Stepwise mutation of a minibinder against a molybdenum ABC transporter ATP-binding protein

A protein surface that mixes charged side chains, hydrophobic groups and exposed backbone poses a chemical problem: a binder must cover the nonpolar parts while making up for the water it strips from the polar ones. Here such a surface belongs to the molybdenum ABC transporter ATP-binding protein from Azonexaceae, and the binder is a helical miniprotein of 84 residues. All structures and changes in binding described here are computed, and none has been measured.

The target sequence, which may be one domain of the protein: MDDDPLLIAAVVPPPGINADLPVRAFVADLRARGVRVAGLLQDMLPTASGCNICLVDIETGDSYPISQRLGSQSASCTLDPGALADASRVMRRIAEDGAELVVFNRFSGMEAEGDGFAGEMLDFMSCAIPVLTIVQEKHLPAWRHFTGGMACELPPEAQALDDWYARLGR

The starting design: SLMTLEELIPDYREIIEKRAPDNPKVAEIIDEAEAGGFKTAYEMLAFLYKKLRKYLGEPEAIKIVLEMGAAAAEKREQKRAAAQ

Predicted structure:
């Protein structure tokens, strides 16, 4: 029976539920226990033009504003390729330095098409390092293809995250 | 698991032949994976990605692995349905 613990997990929140909060708390708790958790969390920073999505380096606290709304009346956000490249370099550093758990802020449309952080995710999966991310329900079919069906799908709850991590024996 | 690694190899070979035709180094990668003694499909896919990236570069390696992952996910679903 293939009961080996699944090193890859996605928190799959219901529509309208913010999974960043329980994931952030989980990361903080692990780090307080001395676990080396590295990677990127997502935050929303208010600006005069509206909300901006920032990636935050878990270990340094450095921010990478990867999207912003164009103009105060725009309904769309523009991705910042420079900030994304900077965030990719963070993930490369982590791959060289090692980690006990790696967090990616999202698996979404870019990763589903092989762009964004898809390559970095595959690199960590290839190194047998546990990977955690957040997957909205609309991206779940692509996530299942990306992982070959070999990932845990977790509700956005502290107990589910704790149970997954405990099963890894780490 | 109800699925063995040997059950995935034919799908993976077909994908490689489609995406990297006439590439003997890449064809050897799937033979190495078949002989590799991996304990899980995860370990085998991780091996495949690292090798494919070396010979084909990251963009094409990702496309192949995405297609392999889709095939594996479909086969797992088929076996789950058949076991019910």
């Amino acid at each position: 029976m293939d009961d080996d613990p699944l090193l890859i997990a996605a928190v799959v929140p219901p529509p309208g539920i913010n999974a960043d909060l329980p994931v952030r708390a989980f990361v903080a708790d692990l780090r307080a226990r001395g676990v080396r958790v590295a990677g990127l969390l997502q935050d929303m920073l208010p600006t005069a033009s509206g909300c901006n999505i920032c990636l935050v380096d878990i270990e340094t606290g450095d921010s990478y504003p990867i999207s912003q709304r164009l103009g105060s009346q725009s309904a769309s956000c523009t991705l910042d390729p420079g900030a994304l490249a900077d965030a990719s370099r963070v993930m490369r550093r982590i791959a060289e330095d090692g980690a006990e758990l790696v967090v990616f802020n999202r698996f979404s449309g870019m990763e589903a098409e092989g762009d964004g952080f898809a390559g970095e995710m595959l690199d960590f999966m290839s190194c047998a390092i546990p990977v955690l991310t957040i997957v909205q329900e609309k991206h779940l079919p692509a996530w299942r293809h990306f992982t070959g069906g070999m990932a845990c799908e977790l509700p956005p709850e502290a107990q589910a995250l704790d149970d997954w991590y405990a099963r890894l024996g780490r | 698991s109800l699925m063995t690694l040997e059950e995935l190899i034919p799908d993976y070979r077909e994908i490689i032949e489609k995406r990297a035709p006439d590439n003997p180094k890449v064809a050897e990668i799937i033979d190495e994976a078949e002989a590799g003694g991996f304990k899980t499909a995860y370990e085998m896919l991780a091996f495949l990605y690292k090798k494919l990236r070396k010979y084909l570069g990251e963009p094409e390696a990702i496309k192949i692995v995405l297609e392999m992952g889709a095939a594996a996910a479909e086969k797992r679903e088929q076996k789950r349905a058949a076991a019910q």

In the starting model, the binder meets the target mainly through its third and fourth helices. On helix 3, Y42 lies against target L7, I8 and M125, while A46, Y49, K50 and R53 face the target helix bearing L122, D123 and S126. Helix 4 runs from that same target helix past target H145 and F146 to the loop formed by G148, G149 and M150. Each trial mutates the best design so far and is compared with it.

Trial 1 makes A73T, and with this mutation present the binder's hold is predicted to loosen. The alanine, on helix 4, rests against target H145 and G148. The mutant cannot be placed reliably on the target, so any reason is an inference, but threonine branches close to the backbone, which suits a helix poorly and may be awkward at this contact. Alanine stays.

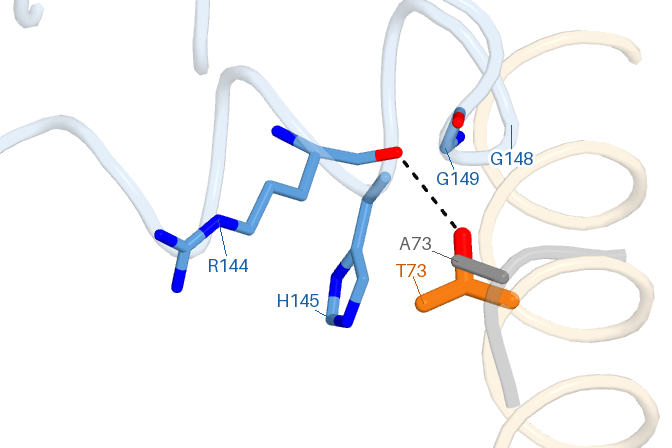
A73T beside target R144, H145, G148 and G149, with the old side chain gray, the new one orange and target residues blue. Each close-up shows one of several predicted models, with close polar atoms joined by dashes; the discussion ignores those that don't recur across predictions.

Trial 2 pairs A41D with A70G, and the prediction reads as a loss in affinity. Binder A41, on helix 3, has no lasting target contact, whereas A70, on helix 4, touches target H145 and shares a backbone hydrogen bond with it. The mutant complex is uncertain. Glycine would remove a methyl group and make the helix more flexible, though the aspartate may also contribute. Neither is kept.

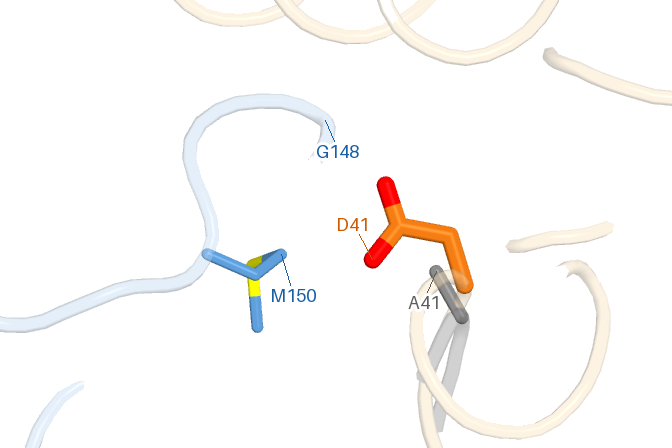
A41D, shown with target G148 and M150.

As for A72H in trial 3, the binder is expected to bind more loosely. The alanine on helix 4 only grazes target G148, and the histidine's contacts cannot be established. A rigid, polar ring may be a poor match for this target loop. The mutation is dropped.

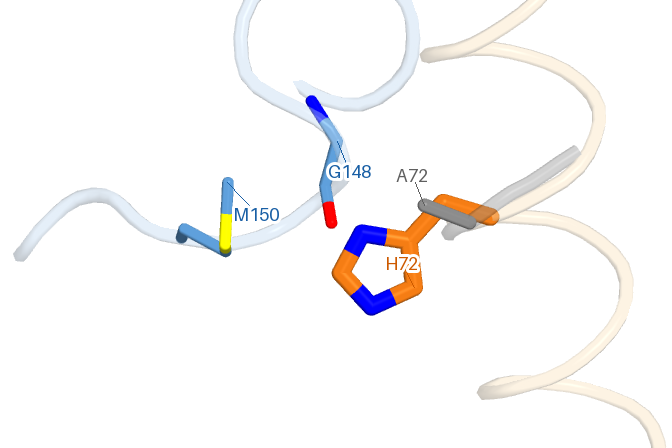
A72H near target G148 and M150.

In trial 4, the predicted effect of K50L with E58D is much weaker binding. Binder K50, on helix 3, lies against target S126, and E58, on helix 4, sits near the like charge of target D123. No dependable arrangement emerges for the mutant. Leucine puts a branched hydrocarbon beside a polar serine, and aspartate retains the negative charge while favoring a helix less. Either could be responsible, and both are discarded.

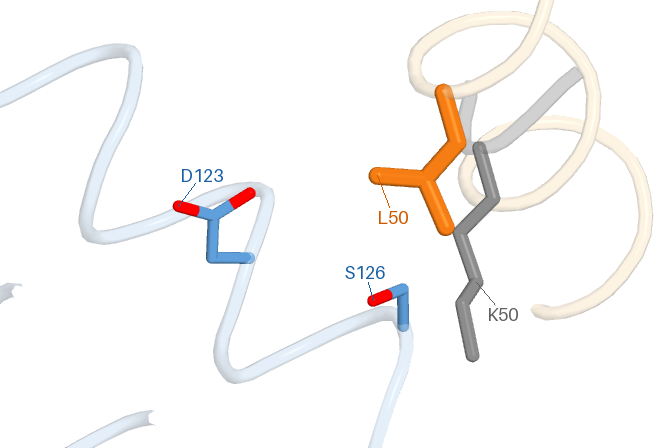
K50L with target D123 and S126.

Trial 5 introduces G69R, under which the modelled hold loosens greatly. The glycine, on helix 4, makes only glancing contact with target H145 and G148. The mutant's position is unresolved, but if the helix passes close to the target here, a long, charged side chain would have nowhere to go. The arginine is not retained.

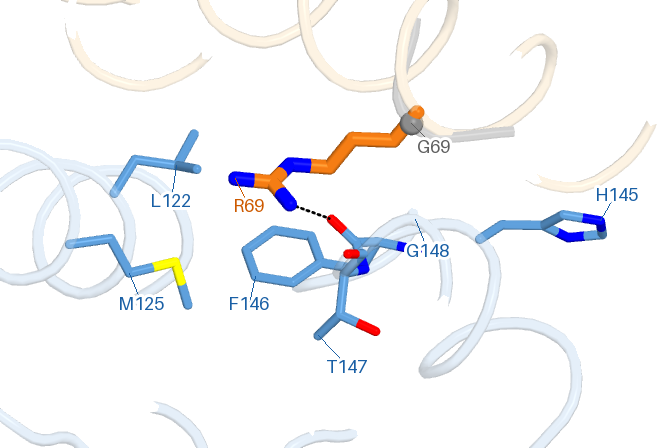
G69R among target L122, M125, H145, F146, T147 and G148.

For R76Y in trial 6, the computed result points to a loss in affinity. The arginine, on helix 4, hydrogen-bonds to the backbone of target G148 and lies along G149 and M150. Tyrosine lacks its flexible reach and positive charge, which may explain the loss, although the mutant yields no trustworthy contacts. Arginine stays.

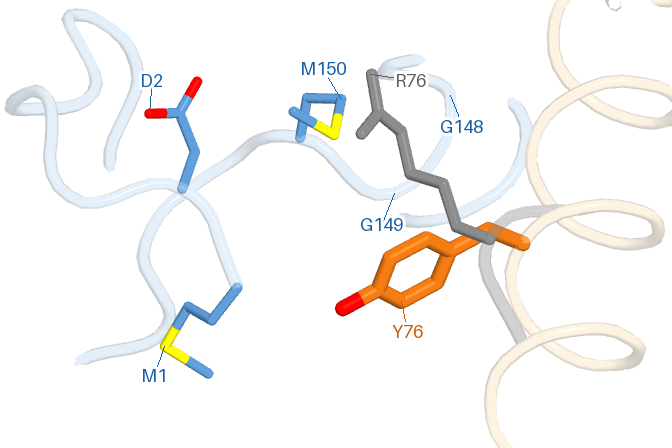
R76Y beside target M1, D2, G148, G149 and M150.

With regard to R53E in trial 7, looser binding is predicted. This arginine on helix 3 forms a salt bridge with target D123. The mutant is not docked with any certainty, but reversing the charge presumably turns that attraction into repulsion. The design is left as it was.

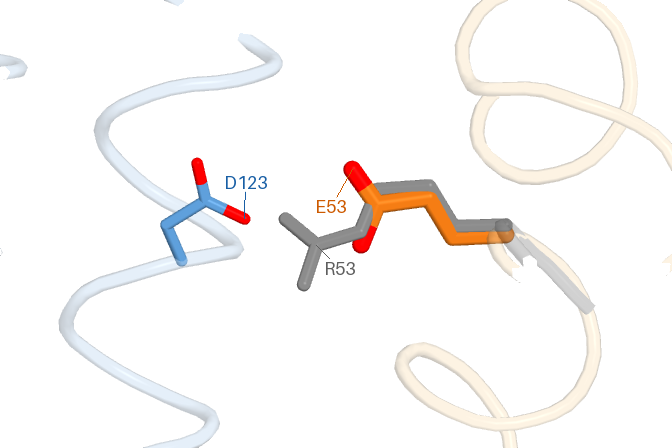
R53E and target D123.

Trial 8 combines T40I and A72M, and the expected effect is weaker binding. Binder T40, in a loop, touches target D4, while binder A72 skims target G148. Isoleucine would set a nonpolar group beside an acid, and methionine would bring a long, flexible chain to the target loop. With two mutations and no reliable structure, the loss cannot be assigned to either. Both are dropped.

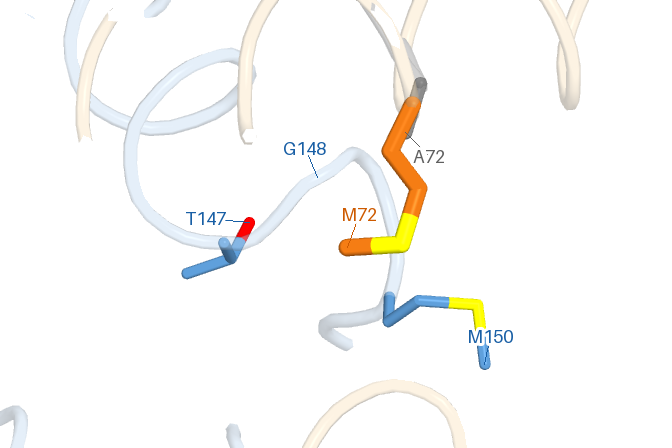
A72M near target T147, G148 and M150.

Trial 9 makes G69S, and with the serine present the predicted hold tightens greatly. Where glycine only brushed target H145 and G148, serine settles against target F146. Elsewhere, binder T40 loses its contact with target D4. Taken with the arginine result, this suggests a small space that serine fills without crowding, and replacing glycine may also steady helix 4. G69S is carried forward.

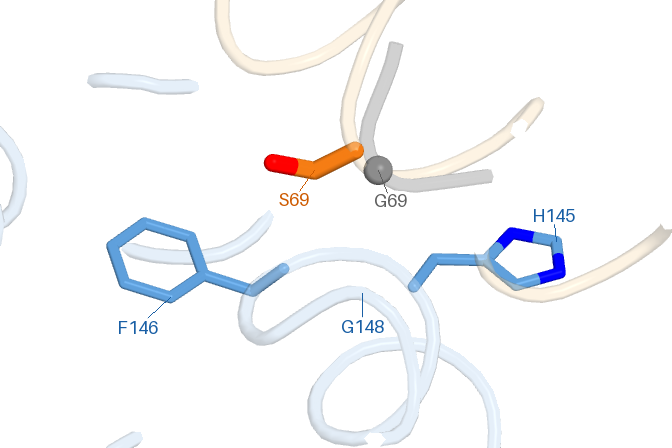
G69S beside target H145, F146 and G148.

Trial 10 joins A70R to R76K, and the prediction reads as a large loss in affinity. Binder A70 still contacts target H145, and binder R76 now forms a salt bridge with target D2 in addition to engaging G148 and M150. The mutant's binding mode is unclear. Arginine may be too bulky where the two backbones meet, and lysine, though positive, cannot reproduce the hydrogen-bonding geometry of a guanidinium group. The trial does not separate these possibilities, and neither mutation is kept.

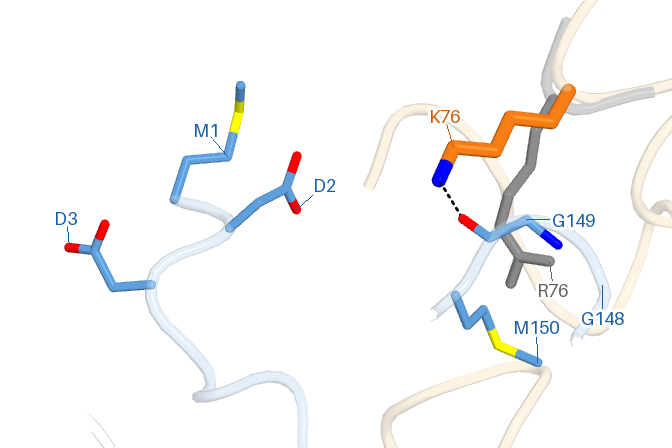
R76K with target M1, D2, D3, G148, G149 and M150.

In the case of E58R, trial 11, the binder is computed to bind more tightly. The glutamate forms a salt bridge with target R92 but lies close to the negative charge of target D123. Arginine gives up the R92 pairing, lies over target G119 and forms salt bridges with target E120 and D123. Binder S1 and Y49 also gain hydrogen bonds to target D2 and D123, respectively, and binder Y42 gains contact with target L7. The improvement probably comes from exchanging repulsion for attraction at this acidic patch. E58R joins G69S in the best design so far.

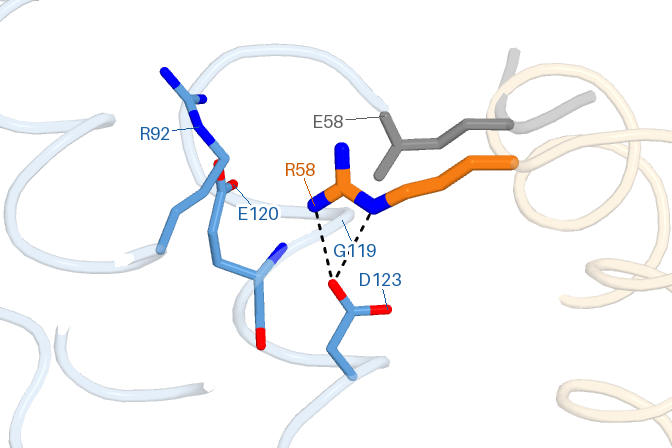
E58R among target R92, G119, E120 and D123.

In trial 12, the modelled effect of R53D is much weaker binding. The salt bridge to target D123 disappears, the aspartate finds no stable partner, and binder Y49 no longer packs against D123. Both acids tried at position 53 fare worse than arginine, consistent with a preference for positive charge opposite this target residue. R53 is retained.

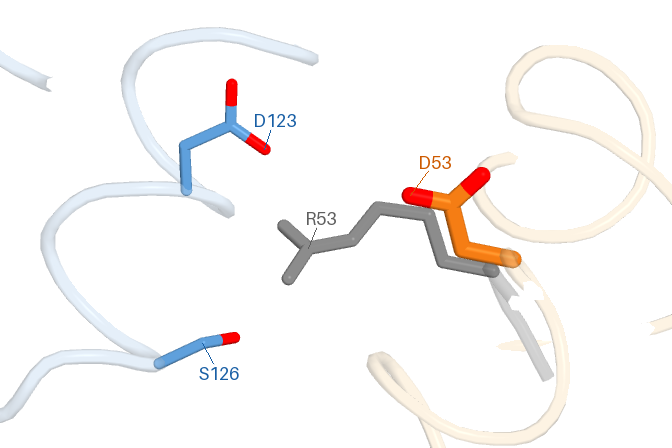
R53D with target D123 and S126.

Trial 13 makes R58F and A73Y, and with both present the hold is predicted to loosen greatly. Phenylalanine still covers target G119 but forfeits the salt bridges to E120 and D123. Tyrosine keeps the alanine's contacts with target H145 and G148 and adds R144 and G149. The interface also shifts: binder I62 gains target G114 and A118, binder Y42 loses target L7 and M150, and binder Y49 loses target S126. The missing salt bridges are a plausible cause, though the bulky tyrosine may share responsibility. Both mutations are discarded.

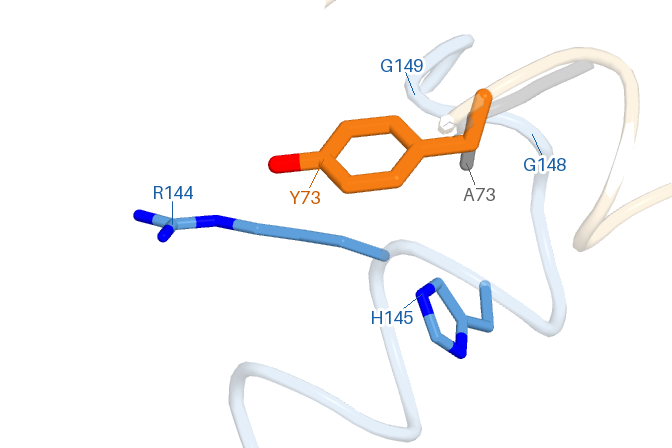
A73Y beside target R144, H145, G148 and G149.

For S69R in trial 14, the computed result points to a large loss in affinity. In the best design so far, the serine hydrogen-bonds to the backbone of target F146. Arginine removes that hydroxyl and, as in trial 5, leaves the complex without a credible arrangement, supporting the inference that space here is tight. Serine stays.

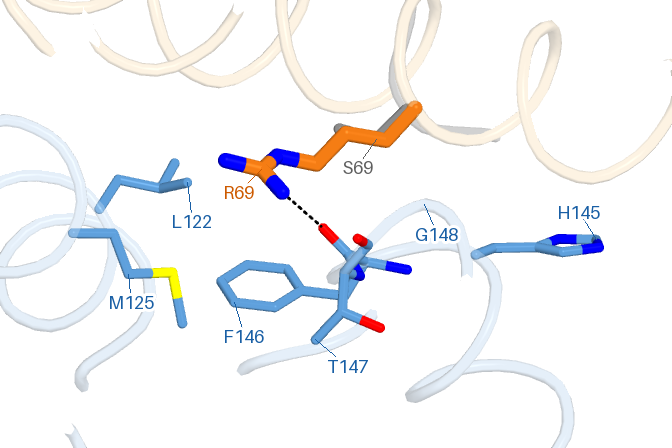
S69R among target L122, M125, H145, F146, T147 and G148.

As for K54E with A72L in trial 15, tighter binding is predicted. Position 54, on helix 3, has no persistent target contact as either lysine or glutamate. At position 72, leucine lies against target G148 and M150, where alanine scarcely reached G148. Binder I62 also gains contact with target G114, while binder S1 loses its hydrogen bond and packing with target D2. Hydrophobic contact between the leucine and M150 is the more evident explanation, but an indirect effect of K54E cannot be excluded. Both are carried forward.

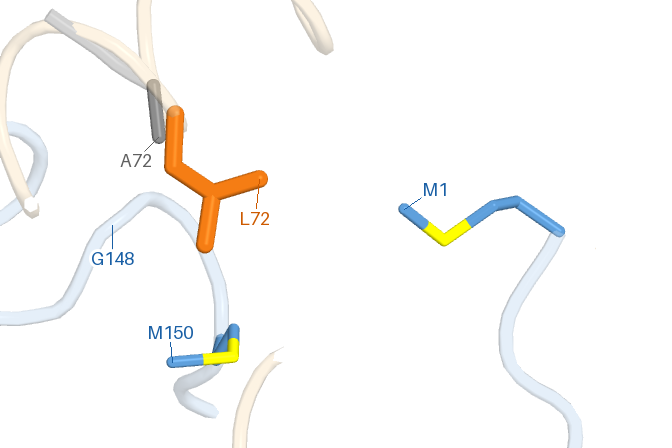
A72L near target M1, G148 and M150.

Trial 16 combines A73S and E74Y, and binding is expected to be neither stronger nor weaker. Serine touches target H145 and G148 just as alanine does. Next to it on helix 4, E74 has only a marginal contact with target H145, and the tyrosine has no consistent one. The interface appears little changed, and the pair is not adopted.

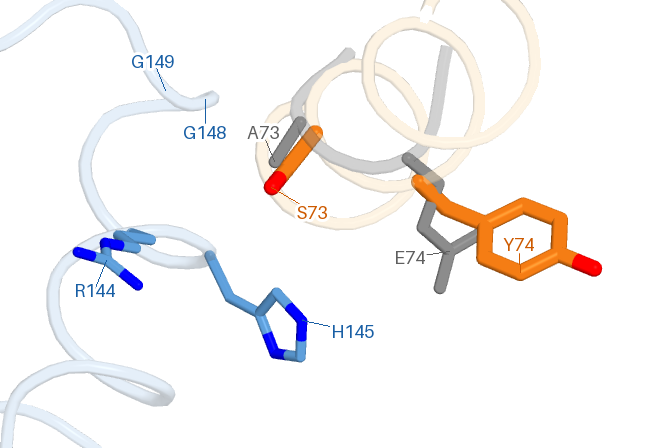
A73S and E74Y with target R144, H145, G148 and G149.

Trial 17 makes A73L, under which the predicted hold stays about the same. Leucine keeps the contacts with target H145 and G148 and also reaches R144, with no evident benefit. Its tolerance suggests that threonine's cost in trial 1 reflects shape or helix preference more than size, although the surrounding design has since changed. Alanine remains.

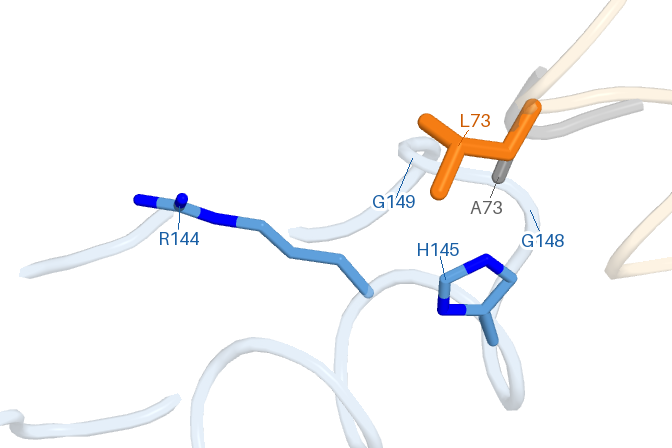
A73L beside target R144, H145, G148 and G149.

For Y49F in trial 18, the prediction reads as no real difference. The tyrosine, on helix 3, lies against target L122, D123 and S126 and hydrogen-bonds to D123. Phenylalanine loses that bond and the S126 contact but still covers L122 and D123. The hydroxyl thus seems dispensable, perhaps because binder R53 and R58 already pair with the same aspartate. Tyrosine is kept.

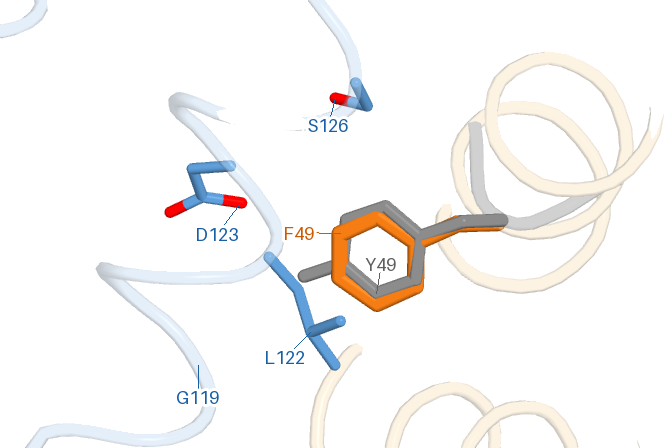
Y49F with target G119, L122, D123 and S126.

The best design overall is the one from trial 15, carrying K54E, E58R, G69S and A72L. It is predicted to bind far better than the starting design, and its interface is modelled with confidence.

The final sequence: SLMTLEELIPDYREIIEKRAPDNPKVAEIIDEAEAGGFKTAYEMLAFLYKKLREYLGRPEAIKIVLEMSAALAEKREQKRAAAQ

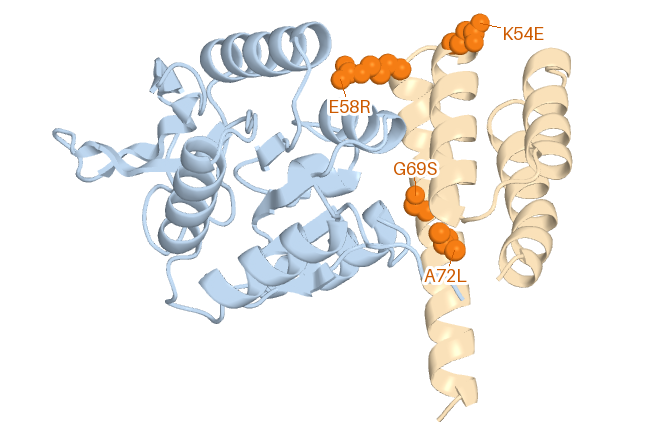
The whole final complex, with the target pale blue, the binder pale orange and the side chains that differ from the start as orange spheres.

Against this target, the predictions favor positive charge opposite the acidic helix, with binder R53 paired to target D123 and binder R58 to both E120 and D123. Acids at either position fare worse. Beside them, an aromatic ring at binder position 49 covers target L122 and D123, and tyrosine and phenylalanine serve about equally. Binder Y42, I62 and L66 supply nonpolar contact around target M125, L122 and F146, respectively, though no trial tests them.

Along helix 4, the predictions favor a small hydrogen-bonding residue at position 69, where serine engages the backbone of target F146 and arginine is strongly disfavored. They support keeping alanine at 70, against target H145, and arginine at 76, near target D2, although position 70 is varied only alongside other mutations. At 72, leucine against target G148 and M150 is favored in the company of K54E, whereas histidine is disfavored. Position 73 accepts alanine, serine or leucine, but threonine is best avoided, as is tyrosine there combined with phenylalanine at 58. Overall, the predictions favor complementary charge at the acidic patch, small side chains where the backbones approach, and nonpolar contact beside the target's methionine-bearing loop.